Substitutions in an antibody Fv against a ribbon-helix-helix domain-containing protein

Target, a ribbon-helix-helix domain-containing protein: MPGLRKRSVNLAGHATSVALEPEFWVVLETMAKERRISLAALIAELDTKRGESLLASFCRLSALAFVQQKAGGSKKRKPEGV

Starting Fv, with heavy (HC) and light (LC) chains each numbered sequentially: VH: QVQLQESGPGLVKPSETLSLTCTVSGFSVSDFESHWVRQAPGKGLEWLGVILESGSTAYNTPFTSRLTISVDTSKNQFSLKLSSVTAADTAVYYCARAVDDALDHWGQGTLVTVSS VL: EIVLTQSPDFQSVTPKEKVTITCRASQSVLNLLHWYQQKPDQSPKLLIKHAKTLASGIPSRFSGSGSGTDFTLTINSLEAEDAATYYCQQGYDFPTTFGQGTKLEIK

A model of the two together, with the target as the first chain:
């Protein structure tokens, strides 16, 4: 059965685990590559931006927003839901 | 037990290709980032490049035209090729793995001398 | 690319003293700053990851602090075996970079 893929990360000095479906990891890796940063750096940035949202949920929504922005064409409008 | 070991020729002639292999045990190369770092005699550490779990690579700017990093999952190895070497490429070469961007295990290093 | 500048380049220290080594990044790396120890003729060894987290098997006399651009490695009571060169490394962007190193010698 398809499941979550875990990645251990160190956030604010604490080891934690982020579990996402593999499809989201592929998108997050693409996001990091476009910016020439590490995946760890991207997750750390998302952690600083998530506010009270759960990190895994914020990562999924950020990946979704990225894919929607790529599909939406040339206009620069704020994606809904993020 | 996590281990990495560099292997390859210790002497390479100028203009030729430096070729090294890192053999790993205690983990799969497909599950971690695989890095190459070098250190010229008496100098600091210089990052060369990485091959990610996905197979994507990133190379340090001076090496983008000369460096290739590859992986052989079936042998649990990753490799470095550096073309068109000069005496400036004489260094100890280390392979290392990263967990969450930190280089937590290093090979013992191998000295490669570029000399006629 | 992110430049890391360590201070001092060299320090001669007495056993049991407190030693402080700094690393300054040219732009923020959040907490993605790591410290390595390299003894003569040995491979580098991870000491501190993510600014503050002690790596496995590292004595508690080592500690790290800082975030953003300013980071510190502290050895609270220097031991003779701590004579080595220390490097910081940022894991934020590619290319990842190292500081120039800080050599500690025992008086």
């Amino acid at each position: 059965m398809p499941g979550l893929r875990k990645r251990s990360v160190n956030l604010a000095g604490h080891a934690t685990s982020v579990a996402l479906e593999p499809e989201f990891w592929v998108v997050l890796e693409t996001m990091a590559k476009e910016r020439r940063i590490s995946l760890a750096a991207l997750i750390a940035e998302l952690d600083t931006k998530r506010g009270e949202s759960l990190l895994a949920s914020f990562c999924r929504l950020s990946a979704l927003a990225f894919v929607q922005q790529k599909a939406g064409g040339s206009k620069k409008r704020k994606p809904e839901g993020v | 037990q996590v281990q990495l070991q560099e292997s390859g020729p210790g002497l390479v002639k100028p203009s030729e290709t430096l070729s090294l292999t890192c053999t790993v045990s205690g983990f799969s190369v497909s599950d971690f980032e695989s890095h190459w770092v070098r250190q010229a005699p008496g100098k600091g550490l210089e990052w060369l490049g990485v091959i990610l779990e996905s197979g994507s690579t990133a190379y340090n700017t001076p090496f983008t035209s000369r460096l290739t990093i590859s992986v052989d999952t079936s042998k649990n190895q990753f490799s470095l090729k550096l073309s068109s070497v000069t005496a400036a490429d004489t260094a100890v070469y280390y392979c290392a793995r990263a967990v969450d961007d930190a280089l937590d295990h290093w090979g013992q290093g191998t000295l490669v001398t570029v000399s006629s | 690319e992110i430049v890391l500048t360590q201070s001092p380049d060299f320090q001669s220290v007495t056993p049991k003293e407190k030693v402080t080594i700094t690393c300054r990044a040219s732009q923020s790396v959040l907490n993605l700053l790591h410290w390595y120890q390299q003894k003569p003729d040995q491979s580098p060894k991870l000491l501190i990851k993510h600014a503050k987290t002690l790596a496995s098997g590292i004595p508690s006399r080592f500690s790290g602090s800082g975030s953003g651009t300013d980071f510190t490695l502290t050895i609270n009571s220097l031991e003779a075996e701590d004579a080595a060169t220390y490097y910081c490394q940022q894991g934020y962007d590619f290319p990842t970079t190292f500081g120039q190193g800080t050599k500690l010698e025992i008086k």

Every gain, loss and tie below, like every structure, is computed rather than measured.

1. HC F32Y ranks far worse than the starting Fv, which remains the working design. HC F32, in CDR-H1, has no consistent contact with the target, and the tyrosine mutant cannot be placed on the target with confidence. The added hydroxyl might disturb the loop's own packing, but the contacts do not explain the loss.

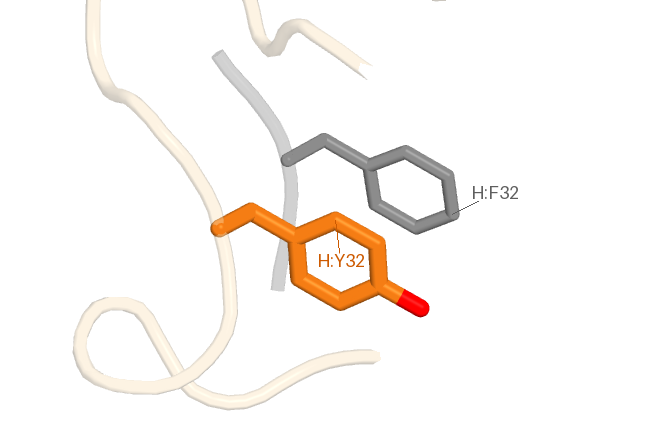
HC F32Y, with no target residue near enough to draw; close-ups show the old side chain in gray, the new one in orange and target residues in blue. Only one of the repeated predictions is pictured each time, with dashes for its possible hydrogen bonds; the text follows the consensus of the predictions, so the two can differ.

2. HC E53D + LC T53H is a much poorer predicted binder and is dropped. In the working design, HC E53 in CDR-H2 forms a salt bridge with target R7, and LC T53 in CDR-L2 hydrogen-bonds to target N10. Aspartate keeps the charge but shortens the reach, while histidine puts a ring in place of a small hydroxyl side chain. Either could spoil a polar contact, but the mutant has no reliable modelled complex in which to check.

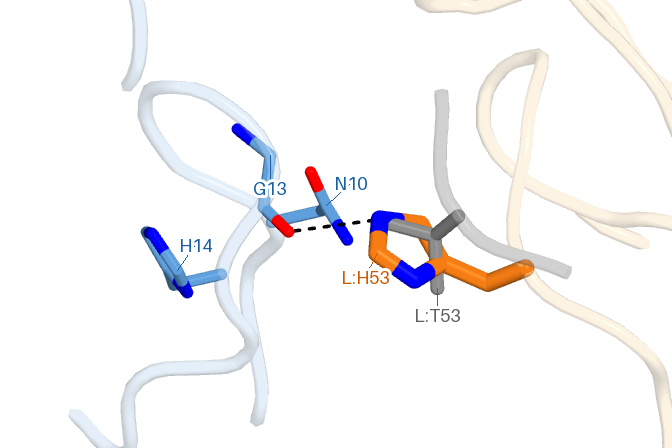
LC T53H beside target N10, G13 and H14.

3. With HC D100Y + LC L30A + LC N31Q + LC H50L, predicted binding is sharply reduced, so the starting Fv stays. HC D100 in CDR-H3 originally rests against target V9 and hydrogen-bonds to the backbone of target N10. In CDR-L1, LC L30 covers target A44 and E45, and LC N31 grazes target residues N10 to G13. LC H50 in CDR-L2 lies against target N10. The mutant's placement is uncertain. Swapping an acid for a bulky ring or trimming a leucine to alanine could each be costly, but no substitution can be singled out.

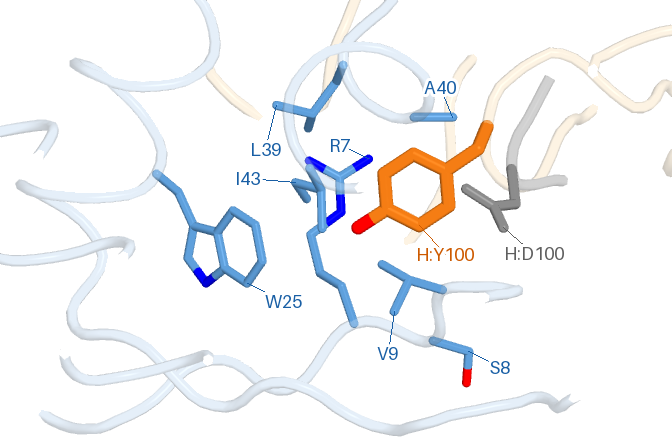
HC D100Y among target residues including R7, V9 and A40.

4. HC S56W comes out far ahead in the prediction and becomes the working design. The serine in CDR-H2 only brushes target K33, whereas tryptophan packs against it. Lysine has a long hydrocarbon stem beneath its charge, and a broad indole ring is well suited to covering it, which probably accounts for the gain.

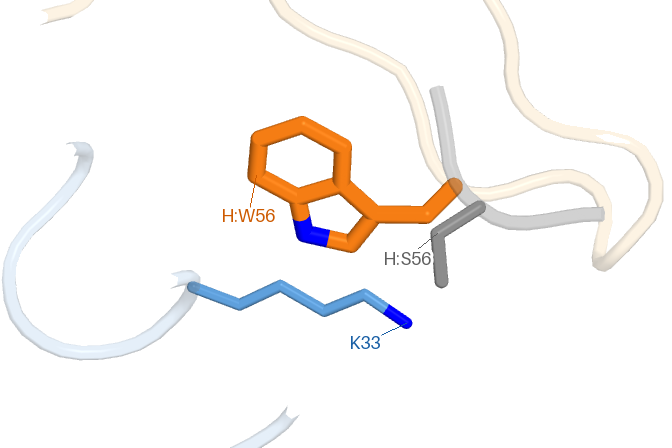
HC S56W next to target K33.

5. HC L52V + HC S54D + LC G91N + LC Y92H ranks far worse than the new working design, and none of it is kept. In CDR-H2, HC V52 skims target K33 just as leucine does. HC D54 turns a glancing contact with that lysine into a salt bridge, though it sits near the like charge of target E29. In CDR-L3, LC N91 and H92 preserve the backbone hydrogen bonds to target S38. The histidine still touches target A41, but loses tyrosine's packing on target I37 and its hydrogen bond to target E45. Neighboring LC D93 also loses its packing on I37. This thinner CDR-L3 contact is a plausible cause, though the mutant does not isolate it.

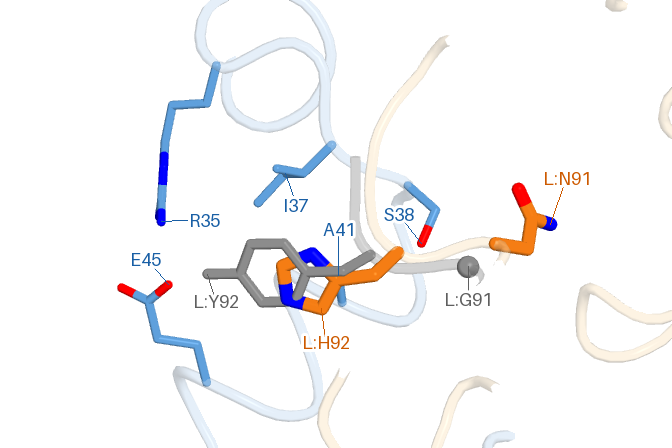
LC Y92H and LC G91N with target R35, I37, S38, A41 and E45.

6. For HC W56S + HC A102E, the modelled interaction gets much weaker, and the working design stands. No dependable binding geometry emerges. The reversion removes the ring that covers target K33, presumably giving back the earlier gain. HC A102 in CDR-H3 has no persistent target contact, yet glutamate there may also hurt, since it is the only difference between this mutant and the starting Fv, which has a defined interface.

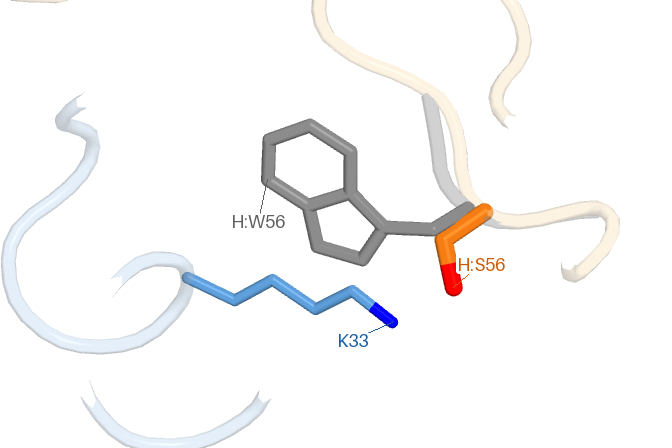
HC W56S near target K33, with the mutant overlaid on the earlier design's pose.

7. LC L30H + LC H50L falls far behind in the prediction and is discarded. LC L30 normally lies on the target helix at A44 and E45, and LC H50 against target N10. The swap puts a more polar group by the alanine and a purely nonpolar one by the asparagine. Both could be mismatches, but this is only an inference because the mutant's position on the target is unresolved.

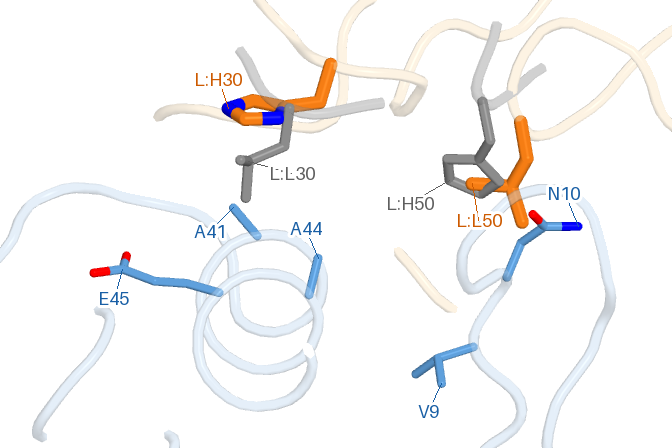
LC H50L and LC L30H with target V9, N10, A41, A44 and E45.

8. HC S54D + LC F94Y is a better predicted binder, and both substitutions are carried forward. HC D54 forms a salt bridge with target K33, which serine hardly reaches. LC Y94 in CDR-L3 keeps phenylalanine's backbone hydrogen bond with target R36 and its packing on target I37 and S38, and now packs against R36 too. Either change could supply the gain. HC S54D is also in mutant 5, which suggests that the trouble there comes from its companions.

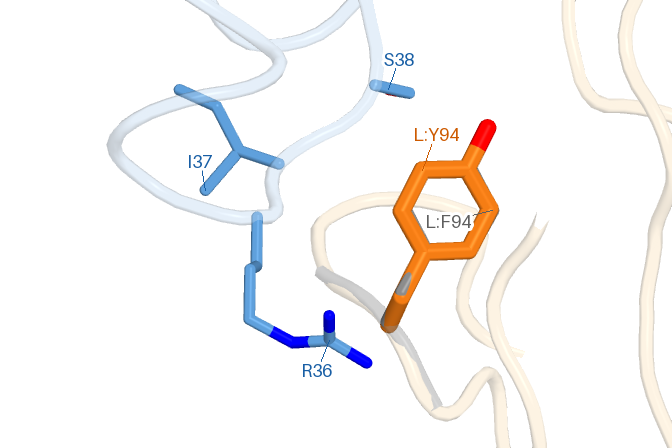
LC F94Y alongside target R36, I37 and S38.

9. Predicted binding is improved by HC S34H + HC A102K + LC T53L + LC D93S, and all four enter the working design. HC positions 34 (CDR-H1) and 102 have no stable target contact before or after. LC L53 trades threonine's hydrogen bond to target N10 for packing against it. LC S93 gives up aspartate's packing on target I37 and only grazes target R36 and I37. Elsewhere, HC D100 gains a salt bridge with target R7 and packing on target A40, while HC D54 now lies near the like charge of target E29. The benefit may come indirectly from a repositioned CDR-H3, but it cannot be assigned to one substitution.

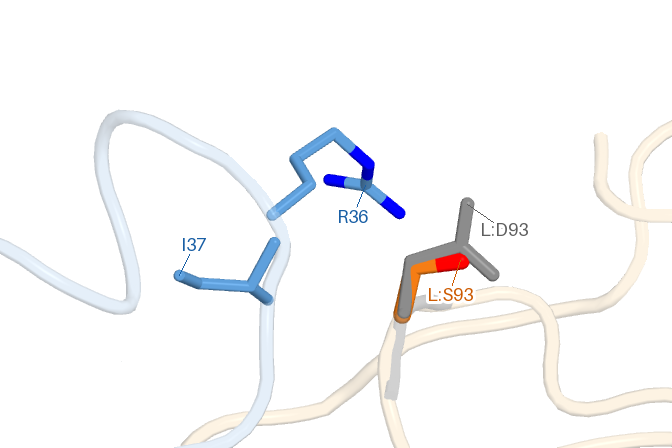
LC D93S beside target R36 and I37.

10. LC L30I leaves predicted binding essentially unchanged, so leucine stays. Isoleucine covers the same target residues, A44 and E45. This patch of helix seems to accept a medium-sized aliphatic side chain with either branching pattern.

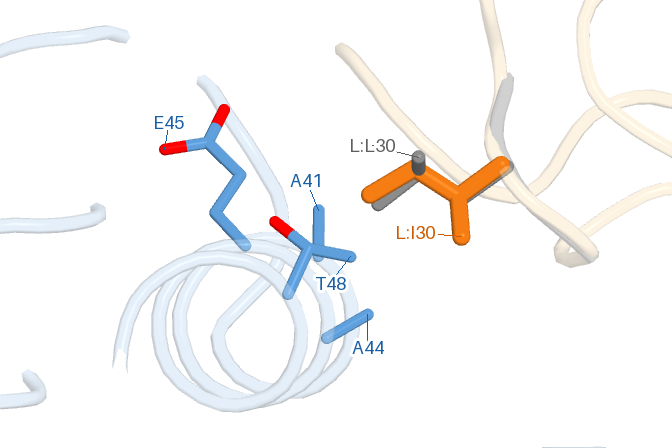
LC L30I with target A41, A44, E45 and T48.

11. HC L52Y ranks worse and is not adopted. Tyrosine packs against target K33, which leucine only brushes, and HC D54 is no longer close to target E29. Both look helpful, but LC Y94 loses its packing on target S38. With HC D54 and W56 already engaging the lysine, another large ring may shift the Fv at the expense of CDR-L3.

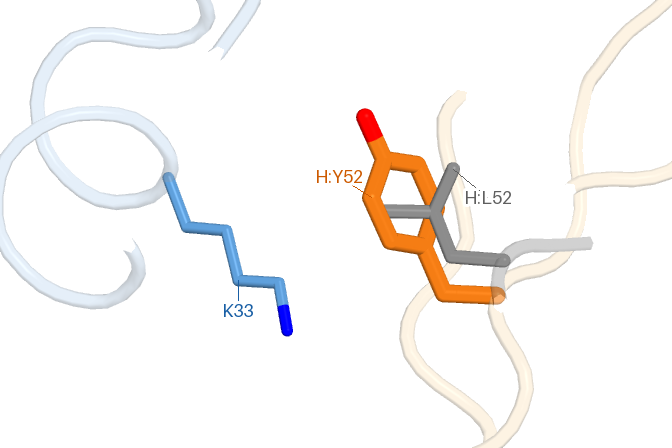
HC L52Y next to target K33.

12. LC N31S + LC S93D comes out about level in the prediction, leaving the working design as it is. LC N31 hydrogen-bonds to the backbone of target N10, whereas the shorter serine makes no lasting contact. Restoring LC D93 brings back packing on target I37. The loss and gain may cancel, or neither may matter much.

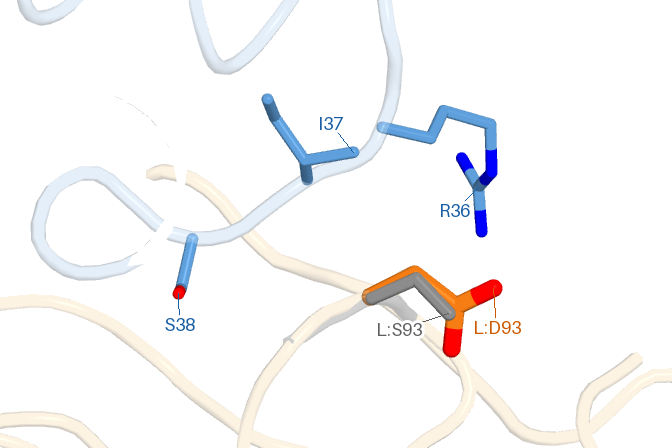
LC S93D with target R36, I37 and S38.

13. HC L52Y + LC Y92L makes the modelled interaction much weaker and is set aside. HC Y52 again lies against target K33. LC L92 retains the backbone hydrogen bond with target S38 and the contact with target A41, but loses tyrosine's packing on target I37 and E45 and its hydrogen bond to E45. HC D54 again sits clear of target E29, while the HC D100 salt bridge to target R7 and the LC N31 bond to target N10 disappear. Since HC L52Y alone costs less, LC Y92L probably adds the further loss. Like histidine, leucine appears unable to span the surface from I37 to E45.

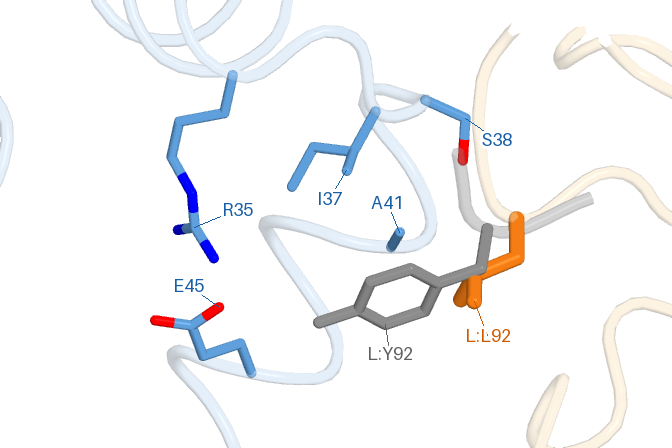
LC Y92L among target R35, I37, S38, A41 and E45.

14. LC Y94Q is a far poorer predicted binder, so tyrosine is retained. Glutamine keeps the backbone hydrogen bond with target R36 but loses the packing on target I37 and S38. Phenylalanine and tyrosine both provide that packing, which suggests that this position needs a ring's flat surface in addition to its backbone bond.

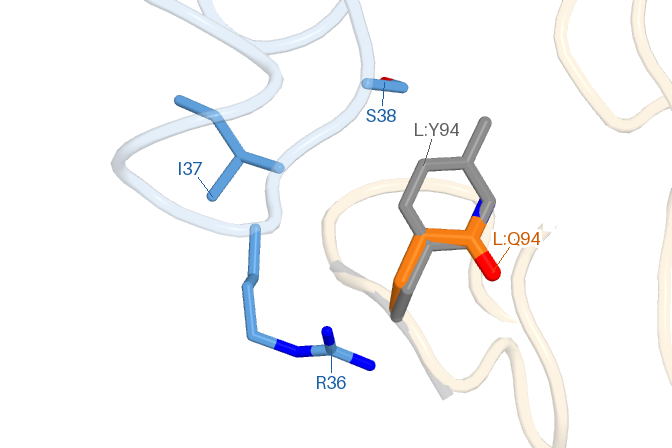
LC Y94Q beside target R36, I37 and S38.

15. LC N31Q ranks about the same as the working design and is not taken up. The longer amide hydrogen-bonds to the backbone of target G13 instead of target N10, apparently an even trade. This also makes it an unlikely cause of the loss in mutant 3, although the background there differs.

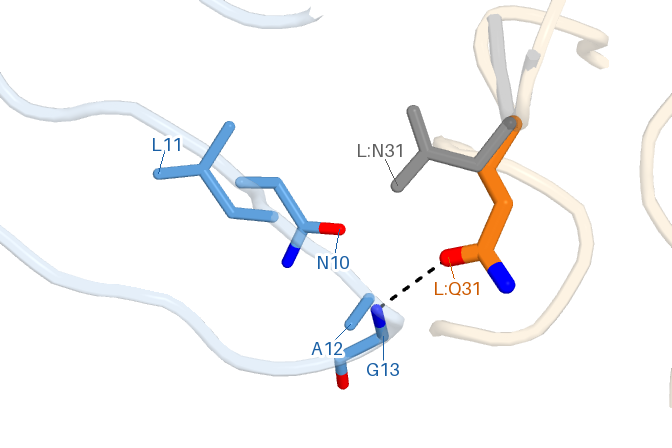
LC N31Q with target N10, L11, A12 and G13.

The best design overall is mutant 9, which ranks far better than the starting Fv and has a confidently predicted interface. It carries HC S34H + HC S54D + HC S56W + HC A102K + LC T53L + LC D93S + LC F94Y.

Its sequence: VH: QVQLQESGPGLVKPSETLSLTCTVSGFSVSDFEHHWVRQAPGKGLEWLGVILEDGWTAYNTPFTSRLTISVDTSKNQFSLKLSSVTAADTAVYYCARAVDDKLDHWGQGTLVTVSS VL: EIVLTQSPDFQSVTPKEKVTITCRASQSVLNLLHWYQQKPDQSPKLLIKHAKLLASGIPSRFSGSGSGTDFTLTINSLEAEDAATYYCQQGYSYPTTFGQGTKLEIK

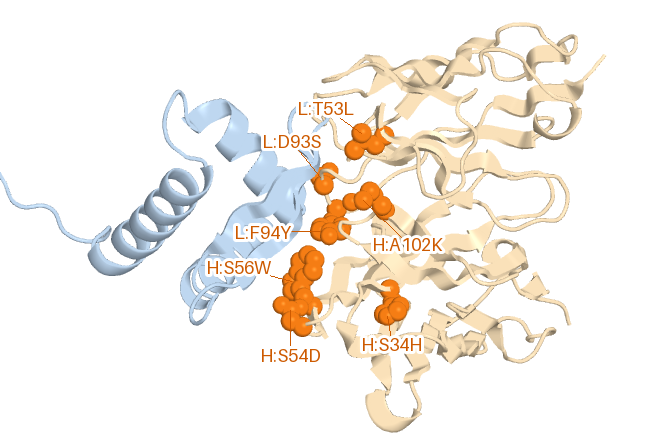
The whole final complex, with the target in pale blue, the binder in pale orange and side chains that differ from the start as orange spheres.

Against this target, the predictions favor a CDR-L3 that combines backbone hydrogen bonds to target R36 and S38 with aromatic packing. That means tyrosine at LC 92, reaching target I37, A41 and E45, and an aromatic ring at LC 94 over target I37 and S38. At target K33 they favor tryptophan at HC 56, the only gain traced to a single substitution, with aspartate at HC 54 supplying a salt bridge.

Around these anchors, the favored design has aliphatic side chains at LC 30 and 32 on the target helix from A40 to E45, and an acid at HC 100 paired with target R7. LC N31, H50 and L53 surround target N10. HC H34 and K102 belong to an improving set, but their individual value is unknown. There seems to be room for variation at LC 31 and 93, and for isoleucine at LC 30.

The predictions argue against replacing the rings at LC 92 and 94 with smaller side chains, even when the backbone bonds survive, and against tyrosine at HC 32 or 52. Glutamate at HC 102 is also suspect. Substitutions at HC 53, HC 100 and LC 50, and alanine or histidine at LC 30, appear only in combinations that rank far worse, so they call for caution without being individually ruled out.